Designing an antibody Fv against a Helicobacter pylori nuclease-domain protein

The target is the Phage-Barnase-EndoU-ColicinE5/D-RelE like nuclease 3 domain-containing protein of Helicobacter pylori.

Target sequence: MIIEKASNKEVELLQDANLKHPEDVGASLNHEALNHIPKRHGVNSVNVRNGEIPITYEDIANYRDVVNNADEIIRSIGKGNKENITAFKQVNGYAVVVEQAVNRNSELVLKTMFKSNGDYKNNNAYKKFSSTGLNANAKVQP

Starting Fv, numbered sequentially along each chain: VH: EVTLKESGPALVKPTQTLTLTCTFSGFSLSARLVQVGWIRQPPGKALEWLANIFSRFPPQYNPSLKNRLTISKDTSKNQVVLTMTNMDPVDTATYYCARMLDNAFDVWGQGTMVTVSS VL: DIQMTQSPSSLSASVGDRVTITCLASEDIDKYLAWYQQKPGKAPKLLIYAADKLQSGVPSRFSGSGSGTDYTLTISSLQPEDFATYYCQQSWDPPLTFGGGTKVEIK

Structure prediction before any mutation:
């Protein structure tokens, strides 16, 4: 359900998303994210066995802190031309990545969260989304 | 009525740069998630996607051709321009522009044949 | 990159026949799949989008089905104007990719 309002950076990125009330966009967390994220990025997941740092339920509960203090936030088009906002926060030697989906009900729904070693600009998600997306201060060219 | 029409040279020499223009009417590229794409088809062969352009997001390019392709728009003229560098005879094809809506190319131009030869 | 394998590459059929064309994606594309018809010398024409949704103005004898990696275009009763080449195309993940085409010829 809705847990807080979108940040000023998120609202700025959403100005042209054709939402009814972009200034009133809420962030939401649902049971689907609480089930999926630990399965894909938790301590026993394939991704952790392949080198990710585990995501805990406490990490998920605090995902808005990652977004509100992110080093970069990018609005991008993902698979199926679905719109996302992805936040990247550097924490010493690893990055926390939070992906939210933009829906028609003016909600930013948490989709995934993970931790990866190294600089966030070297992360595959960052490389993909920075080449195909808009960050908080990006200009639109005609 | 929605229409798109391709224009550009019919013959290009190897190593030259191809510039194609798509002129469209009946819709606006400023509308949410409306796209214009370029697709080519060598004679007797399958369709190959080249690039898509959005109102606001960066263009998407076929990565096999990324360093050769540039797509741009002129919203005041209802035009999209594709530039393809270093043309080679294997690039001989019919080039189409098409509108993408609901994740499908729903309206196509008639296509323009481009022959690359010395 | 998502590869689209279309089969058969060609087929011969008579007017009134039921025709089935298949398209296999190399990974799950979540029904982000379109079907196009192309006649010689003409641009492609959209028939089906989102795997199973009929484009406006397309006859109801055309239908699409499938999910995951396996998709099918069906023509329930082939008409003379349906002799053409058919292409599938995924729109799930760029690069956007087409199947190799299926040429439907008169028997």
């Amino acid at each position: 359900m809705i847990i807080e309002k979108a940040s000023n950076k998120e609202v700025e990125l959403l100005q042209d998303a054709n939402l009814k009330h972009p200034e009133d966009v809420g962030a939401s967390l649902n049971h689907e994210a609480l089930n999926h994220i630990p399965k894909r990025h938790g301590v026993n997941s394939v991704n952790v066995r392949n080198g990710e740092i585990p995501i805990t339920y406490e990490d998920i509960a605090n995902y808005r802190d990652v977004v509100n203090n992110a080093d970069e936030i990018i609005r991008s088009i993902g698979k199926g031309n679905k719109e996302n906002i992805t936040a990247f926060k550097q924490v010493n030697g690893y990055a926390v990545v939070v992906e939210q989906a933009v829906n028609r009900n003016s909600e930013l729904v948490l989709k995934t969260m993970f931790k990866s070693n190294g600089d966030y600009k070297n992360n595959n998600a960052y490389k993909k989304f920075s080449s195909t997306g808009l960050n908080a201060n990006a200009k639109v060219q005609p | 009525e929605v229409t798109l029409k391709e224009s550009g040279p019919a013959l290009v020499k190897p190593t030259q740069t191809l510039t194609l223009t798509c002129t469209f009417s009946g819709f606006s590229l400023s509308a949410r998630l409306v796209q214009v794409g370029w697709i080519r088809q060598p004679p007797g062969k399958a369709l190959e996607w080249l690039a898509n352009i959005f109102s606001r997001f960066p263009p998407q390019y076929n990565p096999s051709l990324k360093n050769r392709l540039t797509i741009s728009k002129d919203t005041s003229k209802n035009q999209v321009v594709l530039t393809m560098t270093n043309m080679d005879p294997v690039d001989t094809a019919t080039y189409y522009c098409a509108r993408m809506l609901d994740n499908a190319f729903d309206v196509w131009g008639q296509g323009t044949m481009v022959t690359v030869s010395s | 990159d998502i590869q689209m394998t279309q089969s058969p590459s060609s087929l011969s059929a008579s007017v009134g026949d039921r025709v089935t064309i298949t398209c296999l994606a190399s990974e799950d594309i979540d029904k982000y799949l379109a079907w196009y018809q192309q006649k010689p010398g003409k641009a492609p024409k959209l028939l089906i989008y989102a795997a199973d949704k009929l484009q406006s103005g397309v006859p109801s004898r055309f239908s699409g089905s499938g999910s995951g990696t396996d998709y099918t275009l069906t023509i329930s009763s082939l008409q003379p104007e349906d002799f053409a080449t058919y292409y599938c195309q995924q729109s799930w993940d760029p690069p956007l990719t087409f199947g190799g085409g299926t040429k439907v010829e008169i028997k």

All structures are computed, and every verdict on binding is a prediction from a modeled interface, not a measurement.

Problem 1. Heavy-chain Phe54 and Phe57 contact target Ile77, heavy-chain Arg56 pairs with target Asp16, and light-chain Tyr32 rests on target Gly80 and Lys82. What follows from heavy-chain Phe54 to Val, Arg56 to Lys and Phe57 to Leu, with light-chain Tyr32 to Ser?

Solution. The mutant is expected to be a weaker binder. Its placement is uncertain, but losing three aromatic rings probably costs packing.

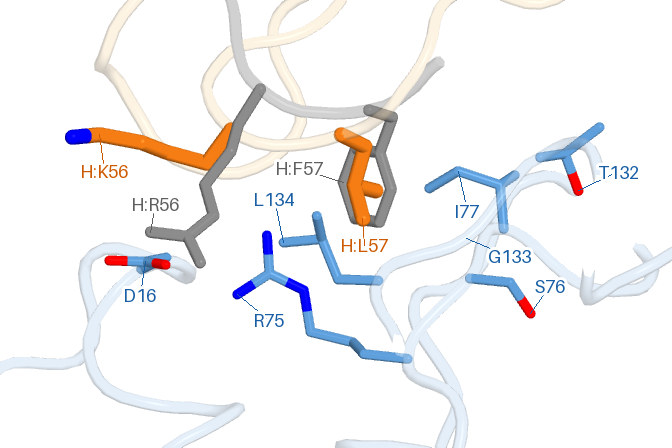
Heavy-chain Phe57 to Leu and Arg56 to Lys, old side chains gray and new orange, with target residues including Asp16 and Ile77 in blue. Dashes in these pictures mark polar contacts in a single prediction; some don't hold up in repeat predictions, and the text doesn't count them.

Problem 2. Heavy-chain Arg32, Phe54, Arg56 and Pro58 meet target Glu83, Ile77, Asp16 and Thr132, respectively. What about Arg32 to Glu, Phe54 to Tyr, Arg56 to Lys and Pro58 to Leu?

Solution. The calculation disfavors this combination. No reliable structure emerges, though an acid replacing the salt-bridge partner of target Glu83 may be repelled.

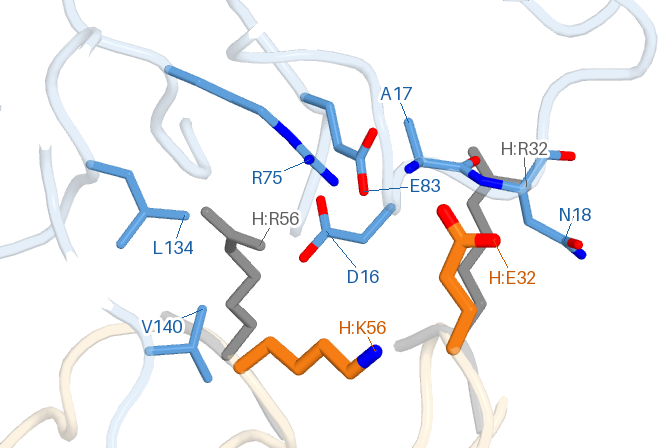
Heavy-chain Arg56 to Lys and Arg32 to Glu, overlaid on the parent pose, with target Asp16 and Glu83.

Problem 3. Heavy-chain Leu33 and Asn103 contact target Glu83 and Asn81; light-chain Tyr32 and Asp93 contact target Lys82 and Lys79. How do heavy-chain Leu33 to Arg and Asn103 to Asp fare with light-chain Tyr32 to Arg and Asp93 to Tyr?

Solution. They are expected to reduce affinity greatly. The new contacts are unresolved, but a more positive light chain plausibly suits the target lysines poorly.

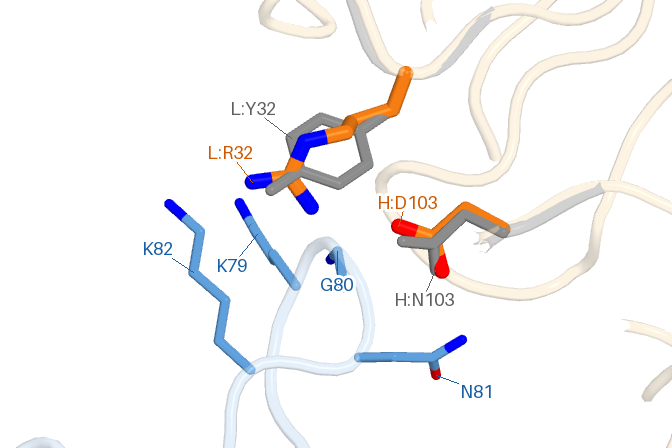
Light-chain Tyr32 to Arg and heavy-chain Asn103 to Asp, overlaid on the parent pose, with target Asn81 and Lys82.

Problem 4. Heavy-chain Leu33 touches target Glu83, while heavy-chain Phe57 covers target Arg75, Ser76, Ile77 and Leu134. What do Leu33 to Met and Phe57 to Glu do?

Solution. The pair is predicted to be deleterious. The geometry is uncertain; burying a charge against target Ile77 and Leu134 could be costly.

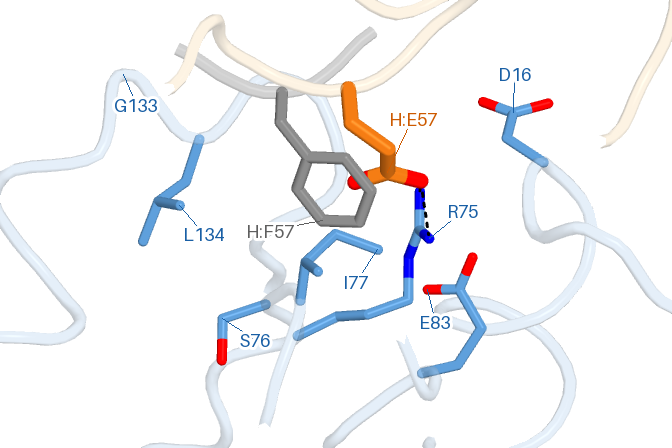
Heavy-chain Phe57 to Glu, with target Arg75, Ile77 and Leu134.

Problem 5. Heavy-chain Ser30, Ala31, Val36 and Ser55 make no lasting target contact. What about Ser30 to Arg, Ala31 to Glu, Val36 to Ile and Ser55 to Tyr?

Solution. This mutant is favored by the calculation and becomes the parent sequence. Heavy-chain Arg30 grazes target Asp16, heavy-chain Glu31 target Asn18, and heavy-chain Tyr55 target Asp16 and Val140. Longer side chains may extend the interface, though none can be credited alone.

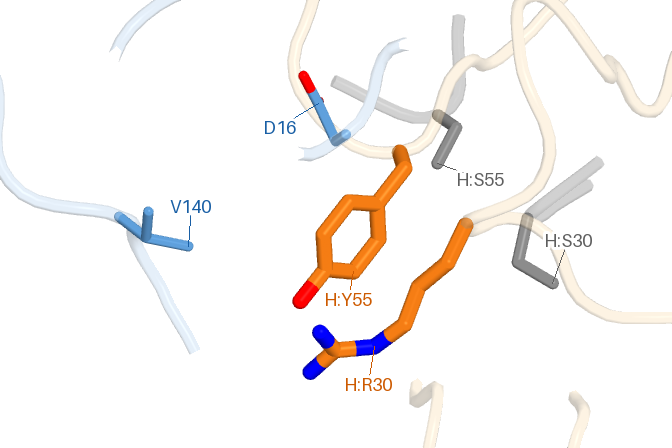
Heavy-chain Ser55 to Tyr and Ser30 to Arg, with target Asp16 and Val140.

Problem 6. Heavy-chain Phe57 covers target Ile77, heavy-chain Glu31 and Gln60 brush target Asn18 and Ile77, and light-chain Pro94 lacks a partner. What follows from heavy-chain Glu31 to Ala, Phe57 to Pro and Gln60 to Leu, with light-chain Pro94 to Ile?

Solution. A much weaker binder is expected. No dependable placement results; proline may both remove aromatic packing and distort CDR-H2.

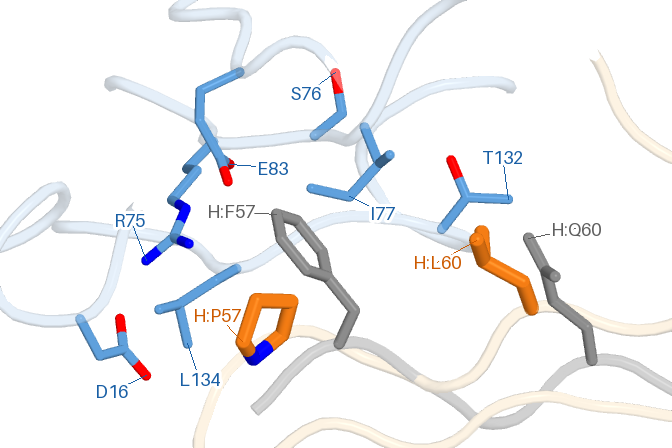
Heavy-chain Phe57 to Pro and Gln60 to Leu, with target Ile77 and Leu134.

Problem 7. Heavy-chain Gln60 skims target Ile77, and heavy-chain Met100 has no regular target contact. How do Gln60 to Tyr and Met100 to Phe fare?

Solution. They are predicted to be neutral, so the parent sequence stays. Both rings only graze target Asn81, apparently adding little.

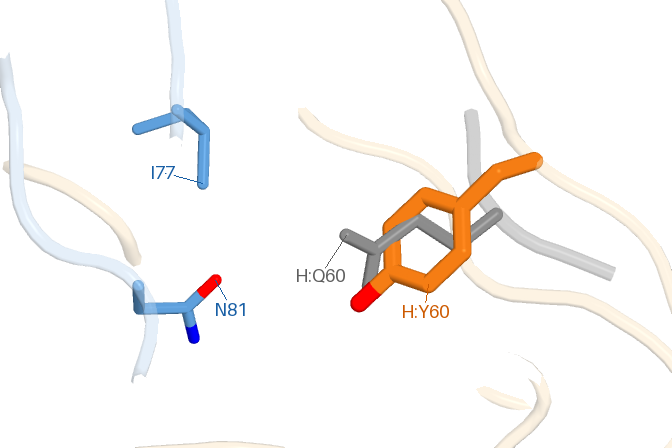
Heavy-chain Gln60 to Tyr, with target Ile77 and Asn81.

Problem 8. Light-chain Trp92 lies against target Lys79 and Gly80. Heavy-chain Glu31 and Tyr55 touch the target lightly, and Leu101 makes no stable contact. What about heavy-chain Glu31 to Ala, Tyr55 to His and Leu101 to Asp, with light-chain Trp92 to Asp?

Solution. The calculation strongly disfavors them. The arrangement is unresolved, but losing the indole may remove packing and unsettle that residue's backbone hydrogen bond to target Gly80.

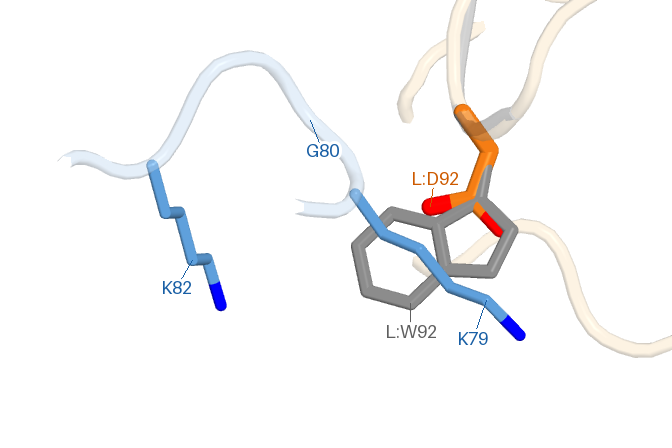
Light-chain Trp92 to Asp, overlaid on the parent pose, with target Lys79 and Gly80.

Problem 9. Neither heavy-chain Val34 nor Met100 consistently touches the target. What do Val34 to Gly and Met100 to Phe do?

Solution. They are expected to enhance affinity greatly, and both enter the parent sequence. Heavy-chain Phe100 only brushes target Asn81, and the glycine makes no lasting contact. However, heavy-chain Arg32 and Leu33 gain backbone-to-backbone hydrogen bonds with target Ala17 and Asp16, and heavy-chain Tyr55 settles onto that aspartate. Heavy-chain Arg56 stops packing there, and Arg32 loses its salt bridge to target Glu83. Since the phenylalanine also appeared in a neutral mutant, glycine may be what lets CDR-H1 adjust, though it is never tested alone.

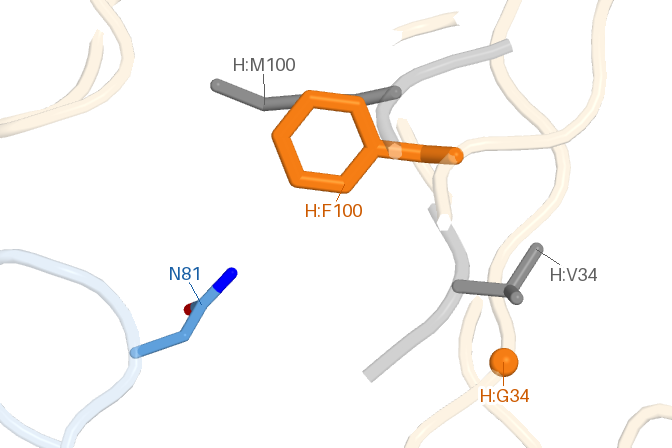
Heavy-chain Met100 to Phe and Val34 to Gly, with target Asn81.

Problem 10. Heavy-chain Glu31 now skims target Asp16 and Ala17; heavy-chain Phe57 covers target Arg75 through Ile77, Gly133 and Leu134. What about Glu31 to Ala and Phe57 to Pro?

Solution. The pair is predicted to be highly deleterious. Proline retains only target Arg75, and both CDR-H1 backbone bonds disappear, despite a new salt bridge from heavy-chain Arg56 to target Glu12. The patch probably needs a broad ring.

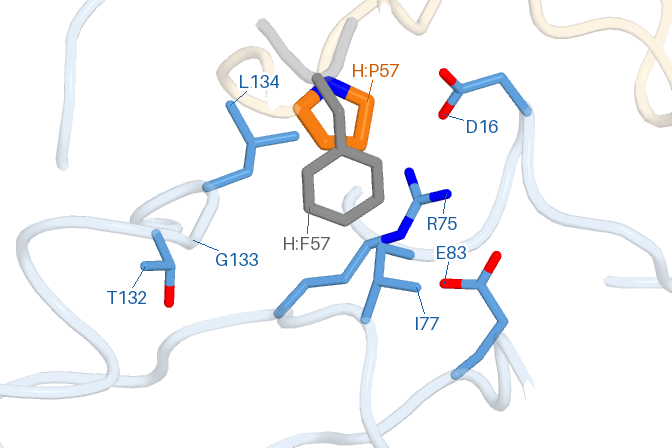
Heavy-chain Phe57 to Pro, with target Arg75, Ile77 and Leu134.

Problem 11. Heavy-chain Arg30, Glu31 and Tyr55 border target Asp16, while heavy-chain Asp102 hydrogen-bonds to target Asn18 and pairs with target Arg104. What follows from Arg30 to Ser, Glu31 to Ala, Tyr55 to Leu and Asp102 to Glu?

Solution. These substitutions are expected to reduce affinity sharply. The binder shifts and loses both CDR-H1 backbone bonds, although leucine keeps the tyrosine's partners. Heavy-chain Glu102 meets target Lys20 instead of Arg104, suggesting that the acid's length matters.

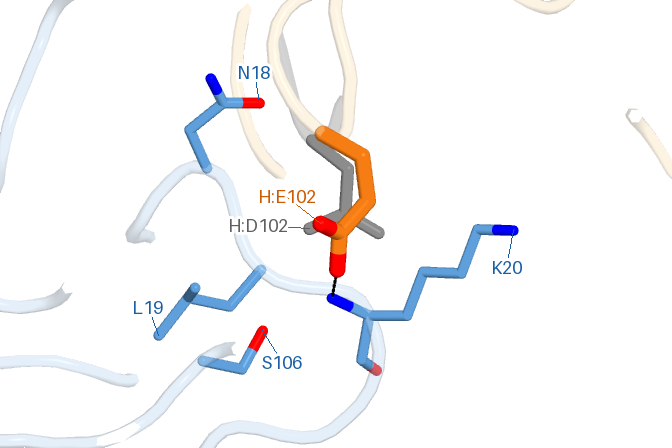
Heavy-chain Asp102 to Glu, with the parent overlaid on the new pose, beside target Asn18 and Lys20.

Problem 12. Heavy-chain Leu33 rests against target Asn18, Asn81 and Glu83, and heavy-chain Tyr55 against target Asp16 and Val140. How do Leu33 to Asp and Tyr55 to Thr fare?

Solution. The mutant is expected to be a far weaker binder. The Fv moves, and neither new residue holds a contact. Aspartate may be repelled by the target's acids, and threonine may be too short.

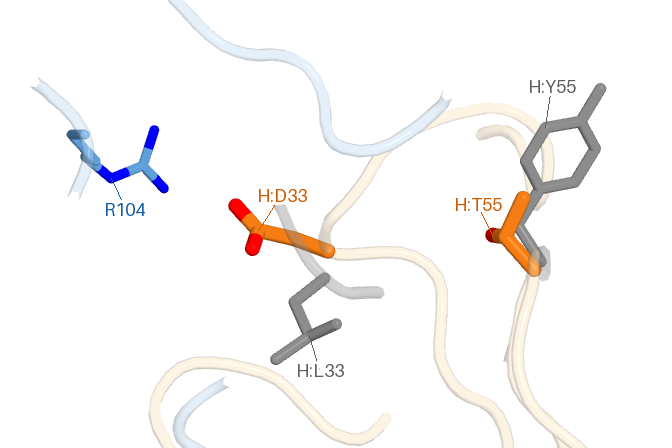
Heavy-chain Leu33 to Asp and Tyr55 to Thr, with the parent overlaid on the new pose and target Arg104 drawn.

Problem 13. Heavy-chain Arg30, Glu31 and Tyr55 adjoin target Asp16, while heavy-chain Gly34 lacks a partner. What about Arg30 to Ser, Glu31 to Ala, Gly34 to Val and Tyr55 to Leu?

Solution. This set is heavily disfavored by the calculation. Leucine merely grazes target Asp16, and both CDR-H1 backbone bonds and the salt bridge to target Arg104 vanish. That fits a conformational role for glycine without isolating it.

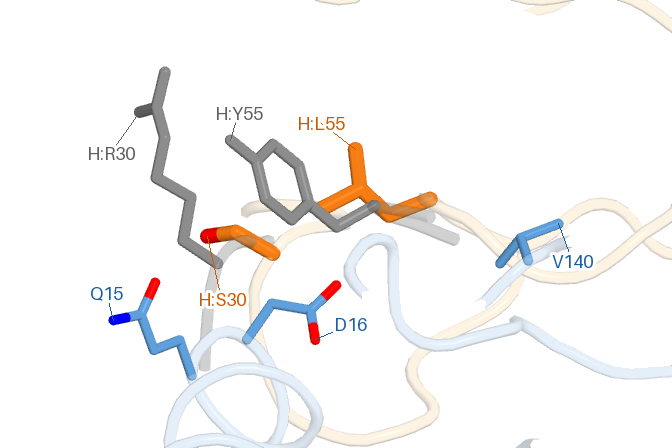
Heavy-chain Tyr55 to Leu and Arg30 to Ser, with target Gln15, Asp16 and Val140.

Problem 14. Heavy-chain Glu31 and Arg32 meet target Ala17, heavy-chain Phe57 covers target Ile77, and light-chain Tyr32 contacts target Lys82. What do heavy-chain Glu31 to Tyr, Arg32 to Trp and Phe57 to Glu do with light-chain Tyr32 to Leu?

Solution. They are predicted to be severely deleterious. No trustworthy structure explains why, but disturbing several contact patches together is a plausible cause.

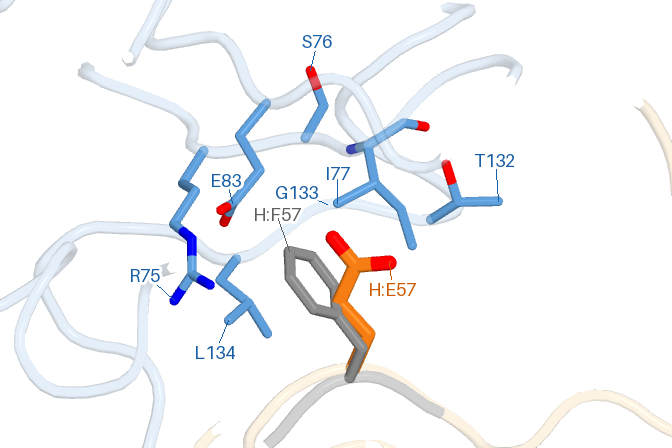
Heavy-chain Phe57 to Glu, overlaid on the parent pose, with target Ile77 and Leu134.

Problem 15. Heavy-chain Arg30 brushes target Gln15 and Asp16; heavy-chain Asn103 hydrogen-bonds to target Asn81 and the Gly80 backbone. What about Arg30 to Thr and Asn103 to Ser?

Solution. The pair is expected to reduce affinity substantially. Threonine loses contact, serine only skims the asparagine's partners, and both CDR-H1 backbone bonds go. Serine is probably too short to replace the amide.

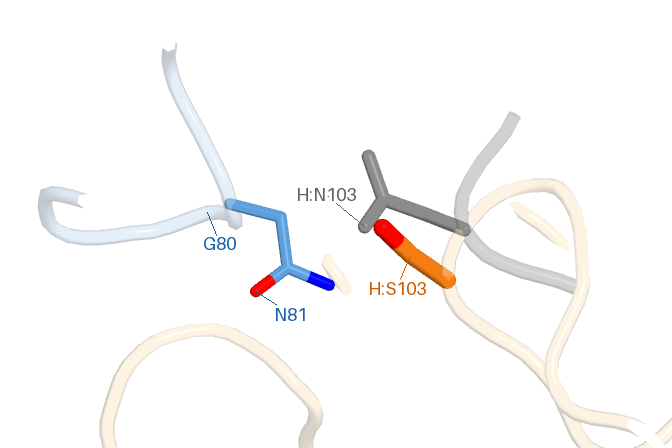
Heavy-chain Asn103 to Ser, with target Gly80 and Asn81.

Problem 16. Heavy-chain Arg32 hydrogen-bonds to target Asn18, and heavy-chain Arg56 engages target Asp16 and the Glu12 and Leu13 backbones. Light-chain Glu27 and Ser91 graze target Lys79 and Gly80. How do heavy-chain Arg32 to Thr and Arg56 to Tyr fare with light-chain Glu27 to Ala and Ser91 to Tyr?

Solution. The calculation strongly disfavors this mutant. Its contacts are uncertain, but tyrosine is unlikely to reproduce arginine's salt bridge and hydrogen bonds.

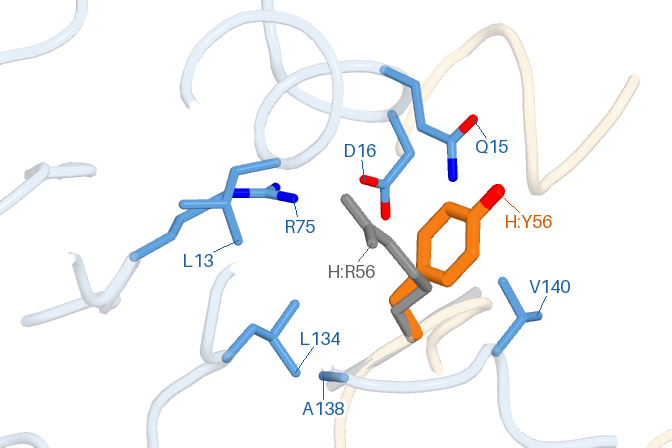
Heavy-chain Arg56 to Tyr, overlaid on the parent pose, with target Leu13 and Asp16.

Problem 17. Heavy-chain Arg32 bonds to target Ala17 and Asn18 but sits near the like charge of target Arg104. Light-chain Tyr32 lies on target Gly80 and Lys82. What follows from heavy-chain Arg32 to Ser and light-chain Tyr32 to Val?

Solution. A much weaker binder is expected. Serine disengages, valine scarcely reaches target Gly80, and heavy-chain Leu33 loses its backbone bond. These losses seem to outweigh any relief of repulsion.

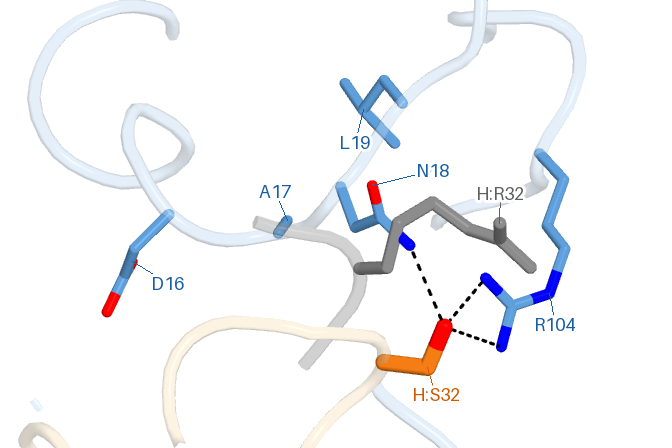
Heavy-chain Arg32 to Ser, with target Ala17, Asn18 and Arg104.

The best design is the mutant of Problem 9, expected to be a far stronger binder than the start. It carries heavy-chain Ser30 to Arg, Ala31 to Glu, Val34 to Gly, Val36 to Ile, Ser55 to Tyr and Met100 to Phe.

Final sequence: VH: EVTLKESGPALVKPTQTLTLTCTFSGFSLRERLGQIGWIRQPPGKALEWLANIFYRFPPQYNPSLKNRLTISKDTSKNQVVLTMTNMDPVDTATYYCARFLDNAFDVWGQGTMVTVSS VL: DIQMTQSPSSLSASVGDRVTITCLASEDIDKYLAWYQQKPGKAPKLLIYAADKLQSGVPSRFSGSGSGTDYTLTISSLQPEDFATYYCQQSWDPPLTFGGGTKVEIK

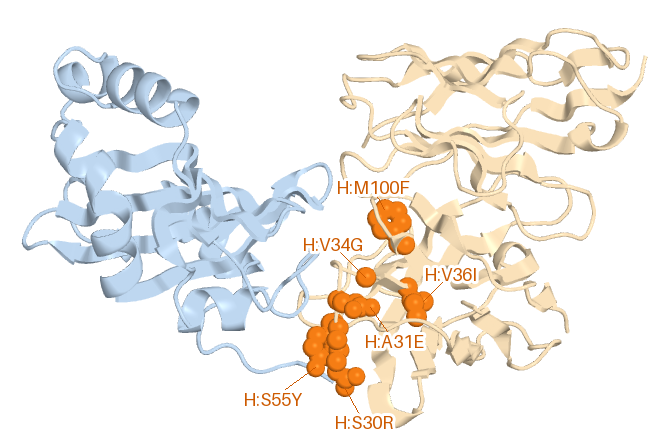
The final complex, with the target pale blue, the binder pale orange and side chains differing from the start as orange spheres.

The predictions favor a CDR-H1 whose backbone pairs with target Asp16 and Ala17 through heavy-chain Arg32 and Leu33, probably helped by a flexible Gly34. In CDR-H2 they favor aromatic heavy-chain Phe54, Tyr55 and Phe57 across target Ile77, Val140 and Leu134, with heavy-chain Arg56 supplying charge for target Asp16. Heavy-chain Asp102 offers a short acid to target Arg104, and heavy-chain Asn103 an amide to target Gly80 and Asn81. Light-chain Tyr32 and Trp92 cover target Lys79, Gly80 and Lys82, with acidic light-chain Asp30 and Asp93 beside the lysines.

Because substitutions came in groups, these preferences are inferences. The calculations argue against shrinking the contact rings, placing acid at heavy-chain position 33, placing acid or proline at heavy-chain position 57, and changing the reach of the hydrogen-bonding side chains.